Mutating an antibody Fv against a Legionella acyl carrier protein

The starting design is an antibody Fv set against acyl carrier protein from Legionella. All structures and binding changes here come from a prediction model rather than from measurement.

Target: MMSEQTVCNLEQFCCKFISKELGAKQVDVQQNFDSLGLSSIQALSILSDLESALDISLPETLFWDCTNVRELTLYLSENYEQLEQKMKV

Starting design: VH: QVQLQESGGGLVNLGGSMTLSCVASGFTFKNYQMSWVRQTPEKTLELVAAITMFSLTTYYPDTLKGRVTISRDNAKKTLYLQMSSLNFEDTALYYCARAQLGSGALGYWGQGTTVTVSS VL: DIELTQSPPSLPVSLGDQVSISCRSSQSLQAFMGIDFFHWYLQKPGQSPKLVIYKVSERASGVPDRFSGSGSGTDFTLKISRVAAEDLGLYFCSQAGPPVPTFGSGTKLEIK

Predicted structure:
Amino acid sequence: MMSEQTVCNLEQFCCKFISKELGAKQVDVQQNFDSLGLSSIQALSILSDLESALDISLPETLFWDCTNVRELTLYLSENYEQLEQKMKV
Amino acid sequence: QVQLQESGGGLVNLGGSMTLSCVASGFTFKNYQMSWVRQTPEKTLELVAAITMFSLTTYYPDTLKGRVTISRDNAKKTLYLQMSSLNFEDTALYYCARAQLGSGALGYWGQGTTVTVSS
Amino acid sequence: DIELTQSPPSLPVSLGDQVSISCRSSQSLQAFMGIDFFHWYLQKPGQSPKLVIYKVSERASGVPDRFSGSGSGTDFTLKISRVAAEDLGLYFCSQAGPPVPTFGSGTKLEIK
Repeated sequence: MMSEQTVCNLEQFCCKFISKELGAKQVDVQQNFDSLGLSSIQALSILSDLESALDISLPETLFWDCTNVRELTLYLSENYEQLEQKMKV
Repeated sequence: QVQLQESGGGLVNLGGSMTLSCVASGFTFKNYQMSWVRQTPEKTLELVAAITMFSLTTYYPDTLKGRVTISRDNAKKTLYLQMSSLNFEDTALYYCARAQLGSGALGYWGQGTTVTVSS
Repeated sequence: DIELTQSPPSLPVSLGDQVSISCRSSQSLQAFMGIDFFHWYLQKPGQSPKLVIYKVSERASGVPDRFSGSGSGTDFTLKISRVAAEDLGLYFCSQAGPPVPTFGSGTKLEIK
């Protein structure tokens, strides 16, 4: 079971990758993905970047199955081990 | 083999309350969005509620908000629907359904449990 | 909520016919990150609905290639190029995007 701090760190990590793709400075963890204006190519690119950064394999559908960053983070914490040590700043 | 088994239906008085359950097996329950869909005697299909993998987001039609609640227990692989202030329009066959990843399409449906609202 | 209206409500056919079922939405459906969450289901008598077409045009597992789907915006179509006996039943379109998923009014495909 991951700590609340580890979950929070994962959220900020995911927000960073989404913000980079959108050119935006900040993404709210509870903001619905459907309101971000992401294309399918952008969503897949973010997933690919997360896979590389965390050295894991992610379902290619994950952005369509999760509503927001908070839910994406819970998916990661529930399905993968030792993610904090893999997060690159 | 994916299985969805609904229960908890039956006869209920006008204005009453009830809880439906759906026990799931044959897949990683926590990784799928789930829904309750009902079919009226006229064969019309209506979403009753939907819930994301970790319960952070729920969806309800405007006409049902305030009197239905969807919830899930991922450890028990069980989906729930609580309904209150039941009226005659709630008489229907209630299906538990699992969303397909990436599309929201309902790829698996249970056999349904019947709710009949009487005066 | 988005209303989906199917036409025709009943479609009598002979086996081997080519048929089309239409579904019209009350407002233009918006893609969710480039994906149209629009689907078709078939309910055979005494059975639960089953998925036939998802994301407008993708066939569900086990669905033969005589089924095809198309459309965008407000107008969507399911085509069956050569109707077989196992294709008979009640068809529903559905949209599963925000704010809330909805289902079409239904089309009964039956023998003349």

Numbering runs sequentially along each chain. H: and L: mark the heavy and light chains, and unprefixed residues belong to the target.

The heavy chain's CDR-H2 loop lies against the target helix bearing Arg70, Glu71, Leu74 and Tyr75, while CDR-H1 reaches Glu78 and Asn79. CDR-H3 meets Asp65, and the light chain's CDR-L1 gathers nonpolar side chains around Trp64. Each round mutates the incumbent, the best design so far, and is judged against it.

1. H:tyrosine 59 to phenylalanine comes with L:glycine 34 to aspartate. The tyrosine hydrogen-bonds to Thr67, and the glycine grazes Ser40. With both present, predicted binding appears about unchanged, and the incumbent stays. H:Phe59 lacks the bonding hydroxyl, but H:Thr57 now bonds to Thr67, and L:Asp34 packs against Ser39 and hydrogen-bonds to Ser40. Gains and losses may cancel.

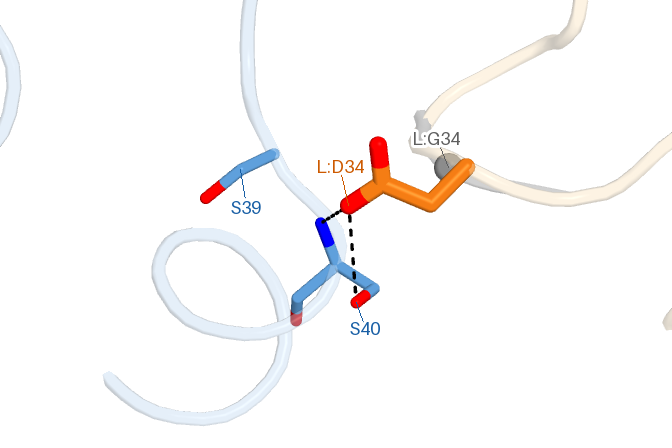
L:glycine 34 to aspartate beside Ser39 and Ser40, with the old side chain gray, the new one orange and target residues blue. Only one of the repeated predictions is pictured each time, with dashes for its possible hydrogen bonds; some don't hold up in repeat predictions, and the text doesn't count them.

2. H:glycine 102 to arginine changes a residue whose backbone hydrogen-bonds to Asp65. This variant is predicted to bind far more loosely. The model finds no reliable placement for it. Arginine might seem a natural partner for aspartate, but there is probably no room for it.

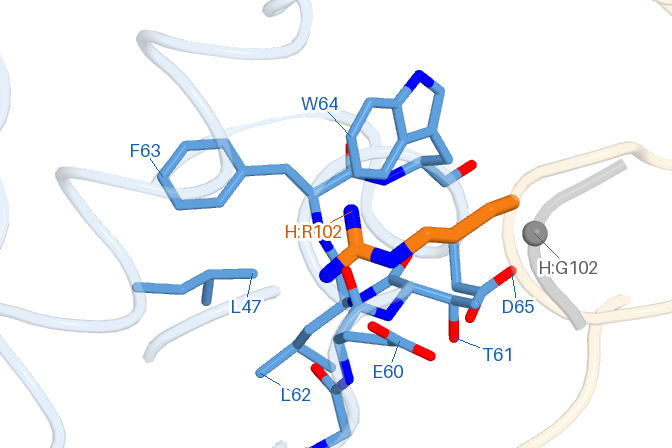
H:glycine 102 to arginine, laid onto the earlier pose near Thr61, Trp64 and Asp65.

3. H:glycine 102 to aspartate puts a shorter, acidic side chain at the same backbone contact with Asp65. Per the model, binding moves sharply downward. Again the pose is uncertain. Since both charges fare badly, the likelier problem is bulk, or a backbone shape that only glycine adopts easily.

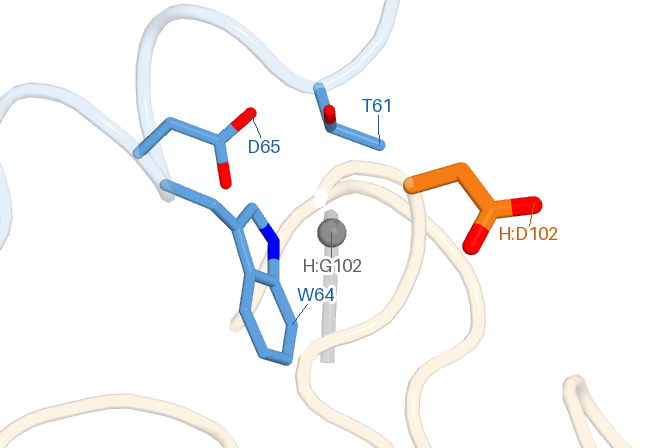
H:glycine 102 to aspartate, with Thr61, Trp64 and Asp65.

4. H:threonine 52 to aspartate is paired with H:leucine 56 to asparagine. The threonine hydrogen-bonds to Glu71, and the leucine rests on Arg70, Glu71 and Leu74. The model estimates that the pair greatly diminishes binding. No dependable pose emerges. Repulsion from Glu71 and lost nonpolar packing are both plausible, and this round cannot separate them.

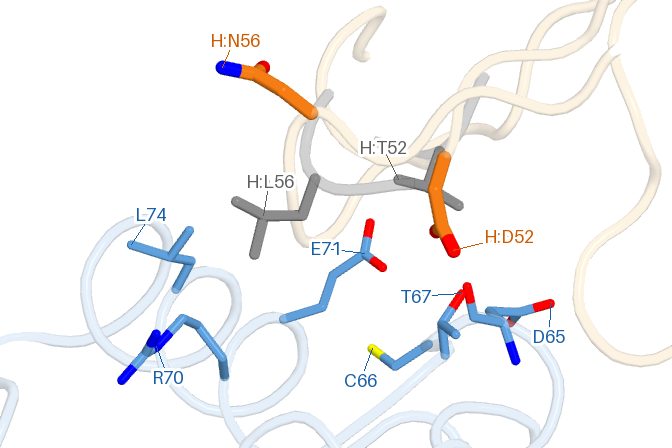
H:threonine 52 to aspartate and H:leucine 56 to asparagine, laid onto the earlier pose near Arg70, Glu71 and Leu74.

5. H:tyrosine 59 to phenylalanine returns with L:phenylalanine 37 to asparagine; the old residues contact Thr67 and Trp64, respectively. In their presence, predicted binding appears much diminished. H:Phe59 loses steady contact, L:Asn37 only brushes Trp64, and the backbones of L:Phe32 and L:Met33 stop bonding to that tryptophan. A polar residue may unsettle this nonpolar cluster, though neither mutation is tested alone.

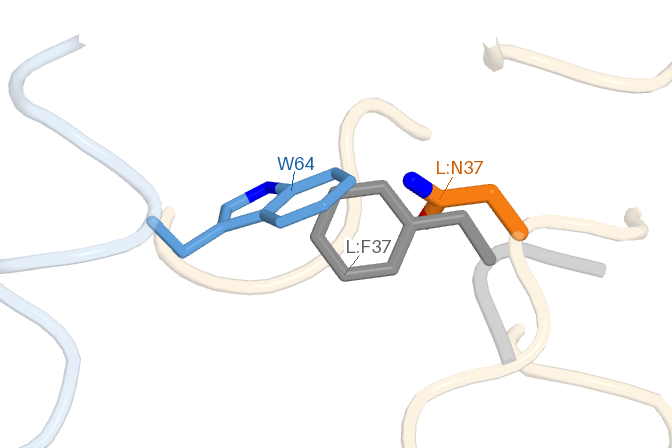
L:phenylalanine 37 to asparagine, with Trp64.

6. H:leucine 101 to glutamate replaces a side chain that packs against Asp65. The variant is expected to bind more loosely. The glutamate lies against Thr61 instead, perhaps pushed from Asp65 by their shared negative charge.

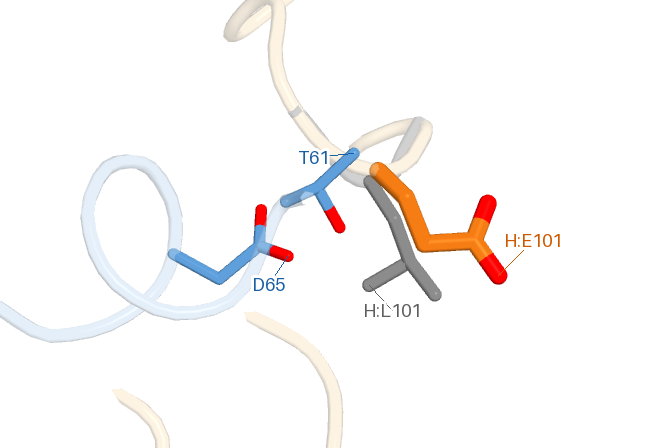
H:leucine 101 to glutamate, with Thr61 and Asp65.

7. H:tyrosine 59 to aspartate and H:leucine 101 to tyrosine change the residues touching Thr67 and Asp65, respectively. Modelled binding moves downward. H:Asp59 has no lasting contact, H:Tyr101 only skims Thr61, and L:Met33 loses its bond to Trp64. Neither new residue replaces the old contact, so either could be responsible.

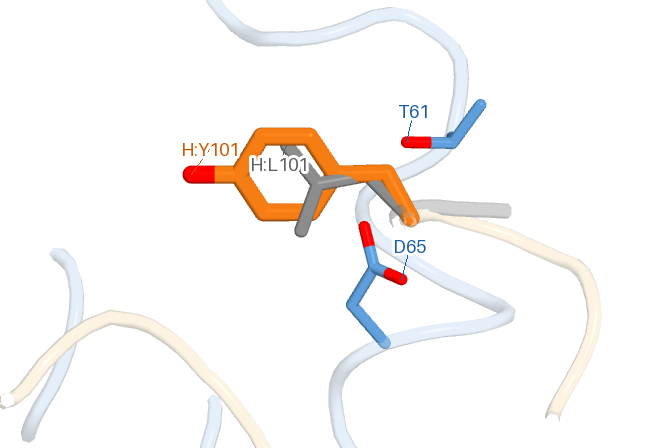
H:leucine 101 to tyrosine, with Thr61 and Asp65.

8. L:methionine 33 to threonine alters a residue that nestles against Leu38, Phe63 and Trp64 while its backbone bonds to Ser40 and Trp64. The model estimates a large loss of binding. It cannot place the variant with confidence. Short, branched threonine probably cannot reach into the hydrophobic patch that flexible methionine covers.

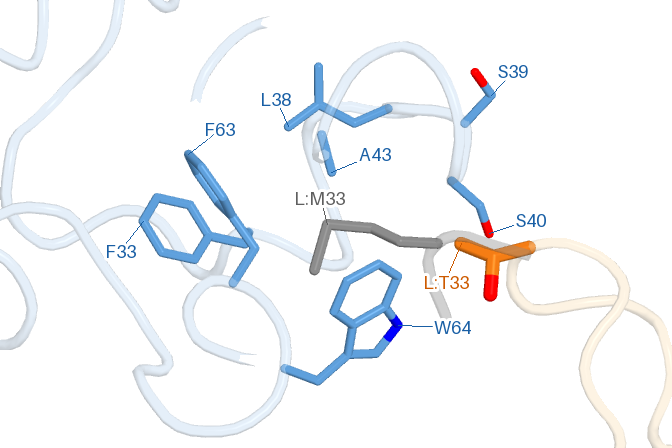
L:methionine 33 to threonine, with Leu38, Ser40, Phe63 and Trp64.

9. H:threonine 52 to lysine puts a positive charge on the residue that packs against and bonds to Glu71. With it, predicted binding appears greatly diminished. The lysine bonds to the Trp64 backbone instead, H:Thr57 takes up Glu71, and H:Gln33 loses its bond to the Asp65 backbone. Lysine seems too long for this snug polar network.

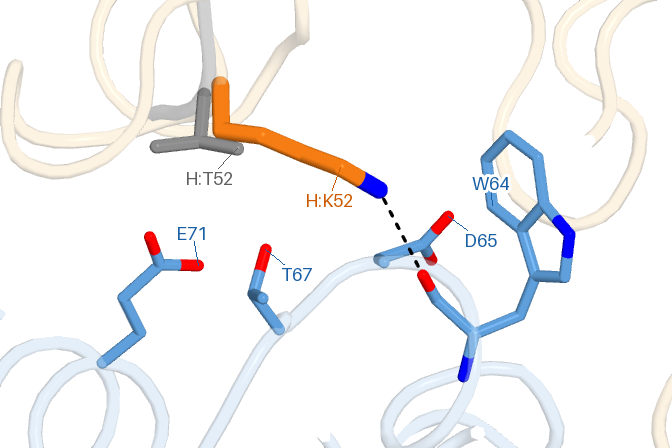
H:threonine 52 to lysine, with Trp64, Asp65, Thr67 and Glu71.

10. H:leucine 101 to proline changes the side chain resting on Asp65. This variant is predicted to bind more tightly and becomes the incumbent. Proline only grazes Thr61 and Asp65, so contacts do not explain the gain. Its ring may steady the loop beside H:Gly102.

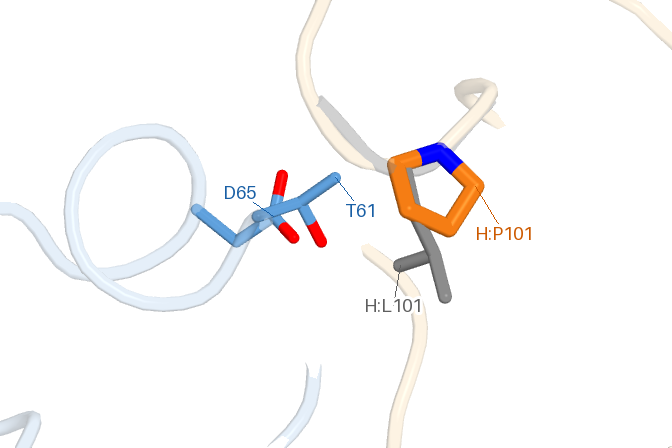
H:leucine 101 to proline, with Thr61 and Asp65.

11. H:glycine 102 to valine tries a nonpolar residue at the backbone bond to Asp65. Per the model, binding falls steeply. No trustworthy pose results. Positive, negative and nonpolar replacements all fare alike, suggesting that this spot needs glycine's smallness or flexibility.

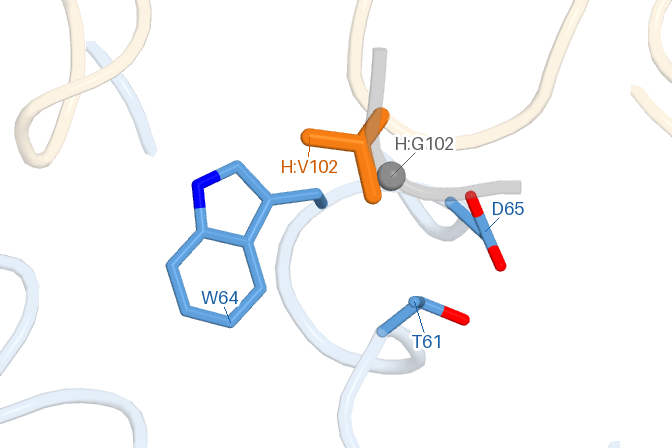
H:glycine 102 to valine, with Thr61, Trp64 and Asp65.

12. H:threonine 52 to lysine is combined with H:methionine 53 to phenylalanine. Both old residues bond to Glu71, the methionine through its backbone while it packs on Asp65 and Tyr75. The model estimates that binding diminishes. The lysine now forms a salt bridge with Glu71, and the phenylalanine covers Asp65, Cys66 and Tyr75. However, H:Gln33 again loses its bond to Asp65, and the loop's backbone bonds to Glu71 disappear. The salt bridge apparently cannot repay that disruption.

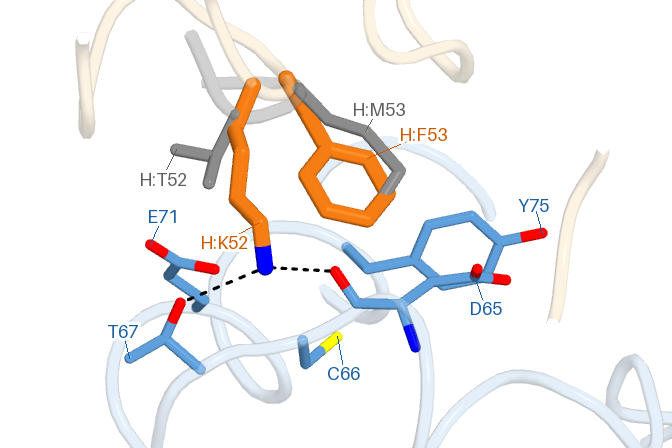
H:threonine 52 to lysine and H:methionine 53 to phenylalanine, with Asp65, Glu71 and Tyr75.

13. H:proline 101 to histidine accompanies L:phenylalanine 32 to valine. The proline brushes Thr61 and Asp65; the phenylalanine packs on Asp34 and Trp64, and its backbone bonds to the latter. In their presence, predicted binding appears enhanced, and both are carried forward. H:His101 packs against Asp65, L:Val32 keeps only the backbone bond, and the heavy chain gains packing on Cys66, Tyr75 and Glu78. Histidine may suit an acidic neighbor, but neither mutation can be credited alone.

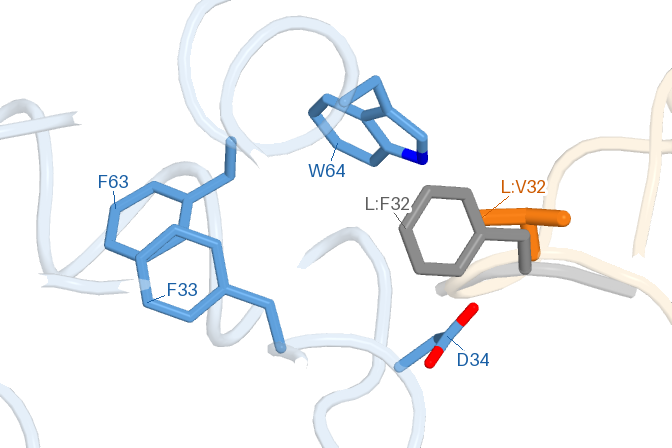
L:phenylalanine 32 to valine, with Phe33, Asp34, Phe63 and Trp64.

14. H:leucine 56 to valine shortens the side chain lying on Arg70, Glu71 and Leu74. The variant is expected to bind more tightly and becomes the incumbent. Valine keeps Arg70 and Glu71 but releases Leu74, and H:Thr57 settles against Thr67, while some other heavy-chain packing fades. A smaller nonpolar residue may seat the loop better, though the contacts give no clear explanation.

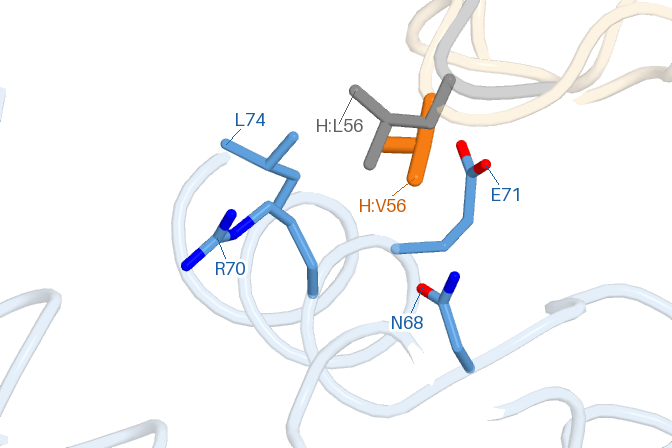
H:leucine 56 to valine, with Arg70, Glu71 and Leu74.

15. L:valine 32 to threonine swaps a methyl for a hydroxyl on a residue whose backbone bonds to Trp64. Modelled binding moves downward. That bond survives, so contacts do not account for the drop. The hydroxyl may be less comfortable in this nonpolar neighborhood.

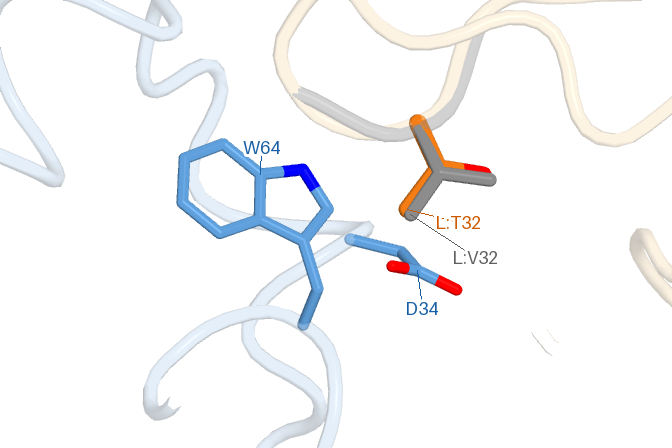
L:valine 32 to threonine, with Asp34 and Trp64.

16. L:phenylalanine 37 to leucine removes a ring that packs on Trp64. The model estimates little change in binding, so the incumbent stays. Leucine makes no steady target contact, suggesting that this packing is dispensable. Read alongside round 5, nonpolar character may matter more here than the ring.

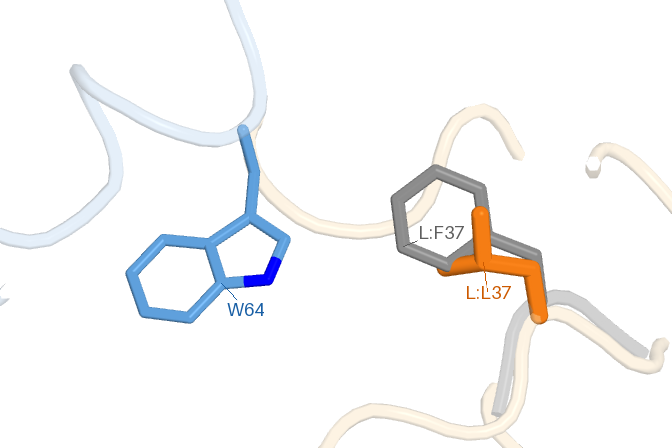
L:phenylalanine 37 to leucine, with Trp64.

17. H:asparagine 31 to glutamate changes a hydrogen-bond partner of Asn79. With it, predicted binding appears much diminished. The glutamate scarcely reaches Asn79, H:Lys30 loses its bond to the Glu78 backbone, and H:Thr57 no longer packs on Thr67. A longer, negative side chain near Glu78 probably displaces this edge of the interface.

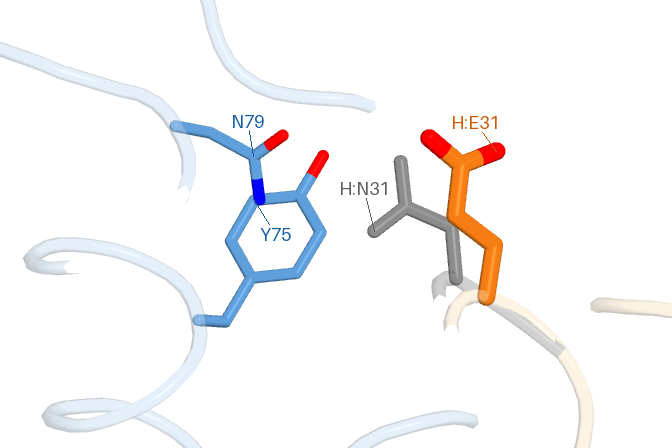
H:asparagine 31 to glutamate, with Tyr75 and Asn79.

The overall best is the design from round 14, carrying H:leucine 56 to valine, H:leucine 101 to histidine and L:phenylalanine 32 to valine. Its modelled interface is confident, and it is predicted to bind far better than the start.

Final design: VH: QVQLQESGGGLVNLGGSMTLSCVASGFTFKNYQMSWVRQTPEKTLELVAAITMFSVTTYYPDTLKGRVTISRDNAKKTLYLQMSSLNFEDTALYYCARAQHGSGALGYWGQGTTVTVSS VL: DIELTQSPPSLPVSLGDQVSISCRSSQSLQAVMGIDFFHWYLQKPGQSPKLVIYKVSERASGVPDRFSGSGSGTDFTLKISRVAAEDLGLYFCSQAGPPVPTFGSGTKLEIK

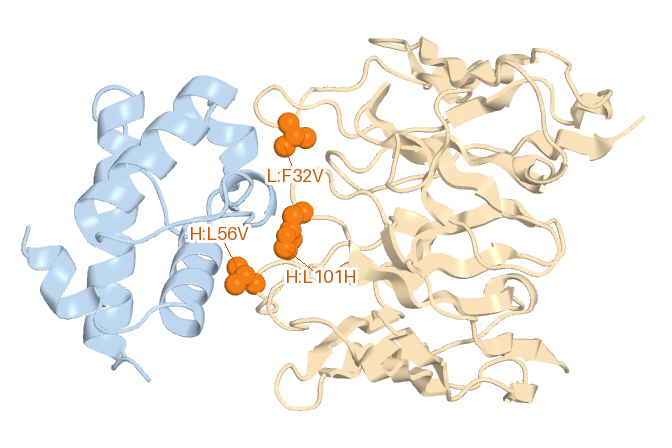
The final complex, target pale blue and binder pale orange, with side chains that differ from the start as orange spheres.

The predictions favor nonpolar cover around Trp64: long, flexible L:Met33 reaching Leu38 and Phe63, valine over threonine at L:32, and phenylalanine or leucine at L:37. Beside Asp65, they favor glycine at H:102, and proline at H:101 or histidine in the company of L:Val32.

Along the Glu71 helix, they favor small, hydrogen-bonding H:Thr52, compact H:Val56 and neutral H:Asn31 facing Asn79. The best design also retains H:Met53 and H:Phe54 against Tyr75, H:Gln33 bonded to Asp65 and the salt bridge from H:Lys30 to Glu78, although none is mutated alone.

The predictions argue against acids near Asp65 or Glu78, polar replacements around Trp64, and any of the side chains tried at H:102. Nor do they reward simply adding positive charge against this acidic surface: at H:52 and H:102, fit appears to come first.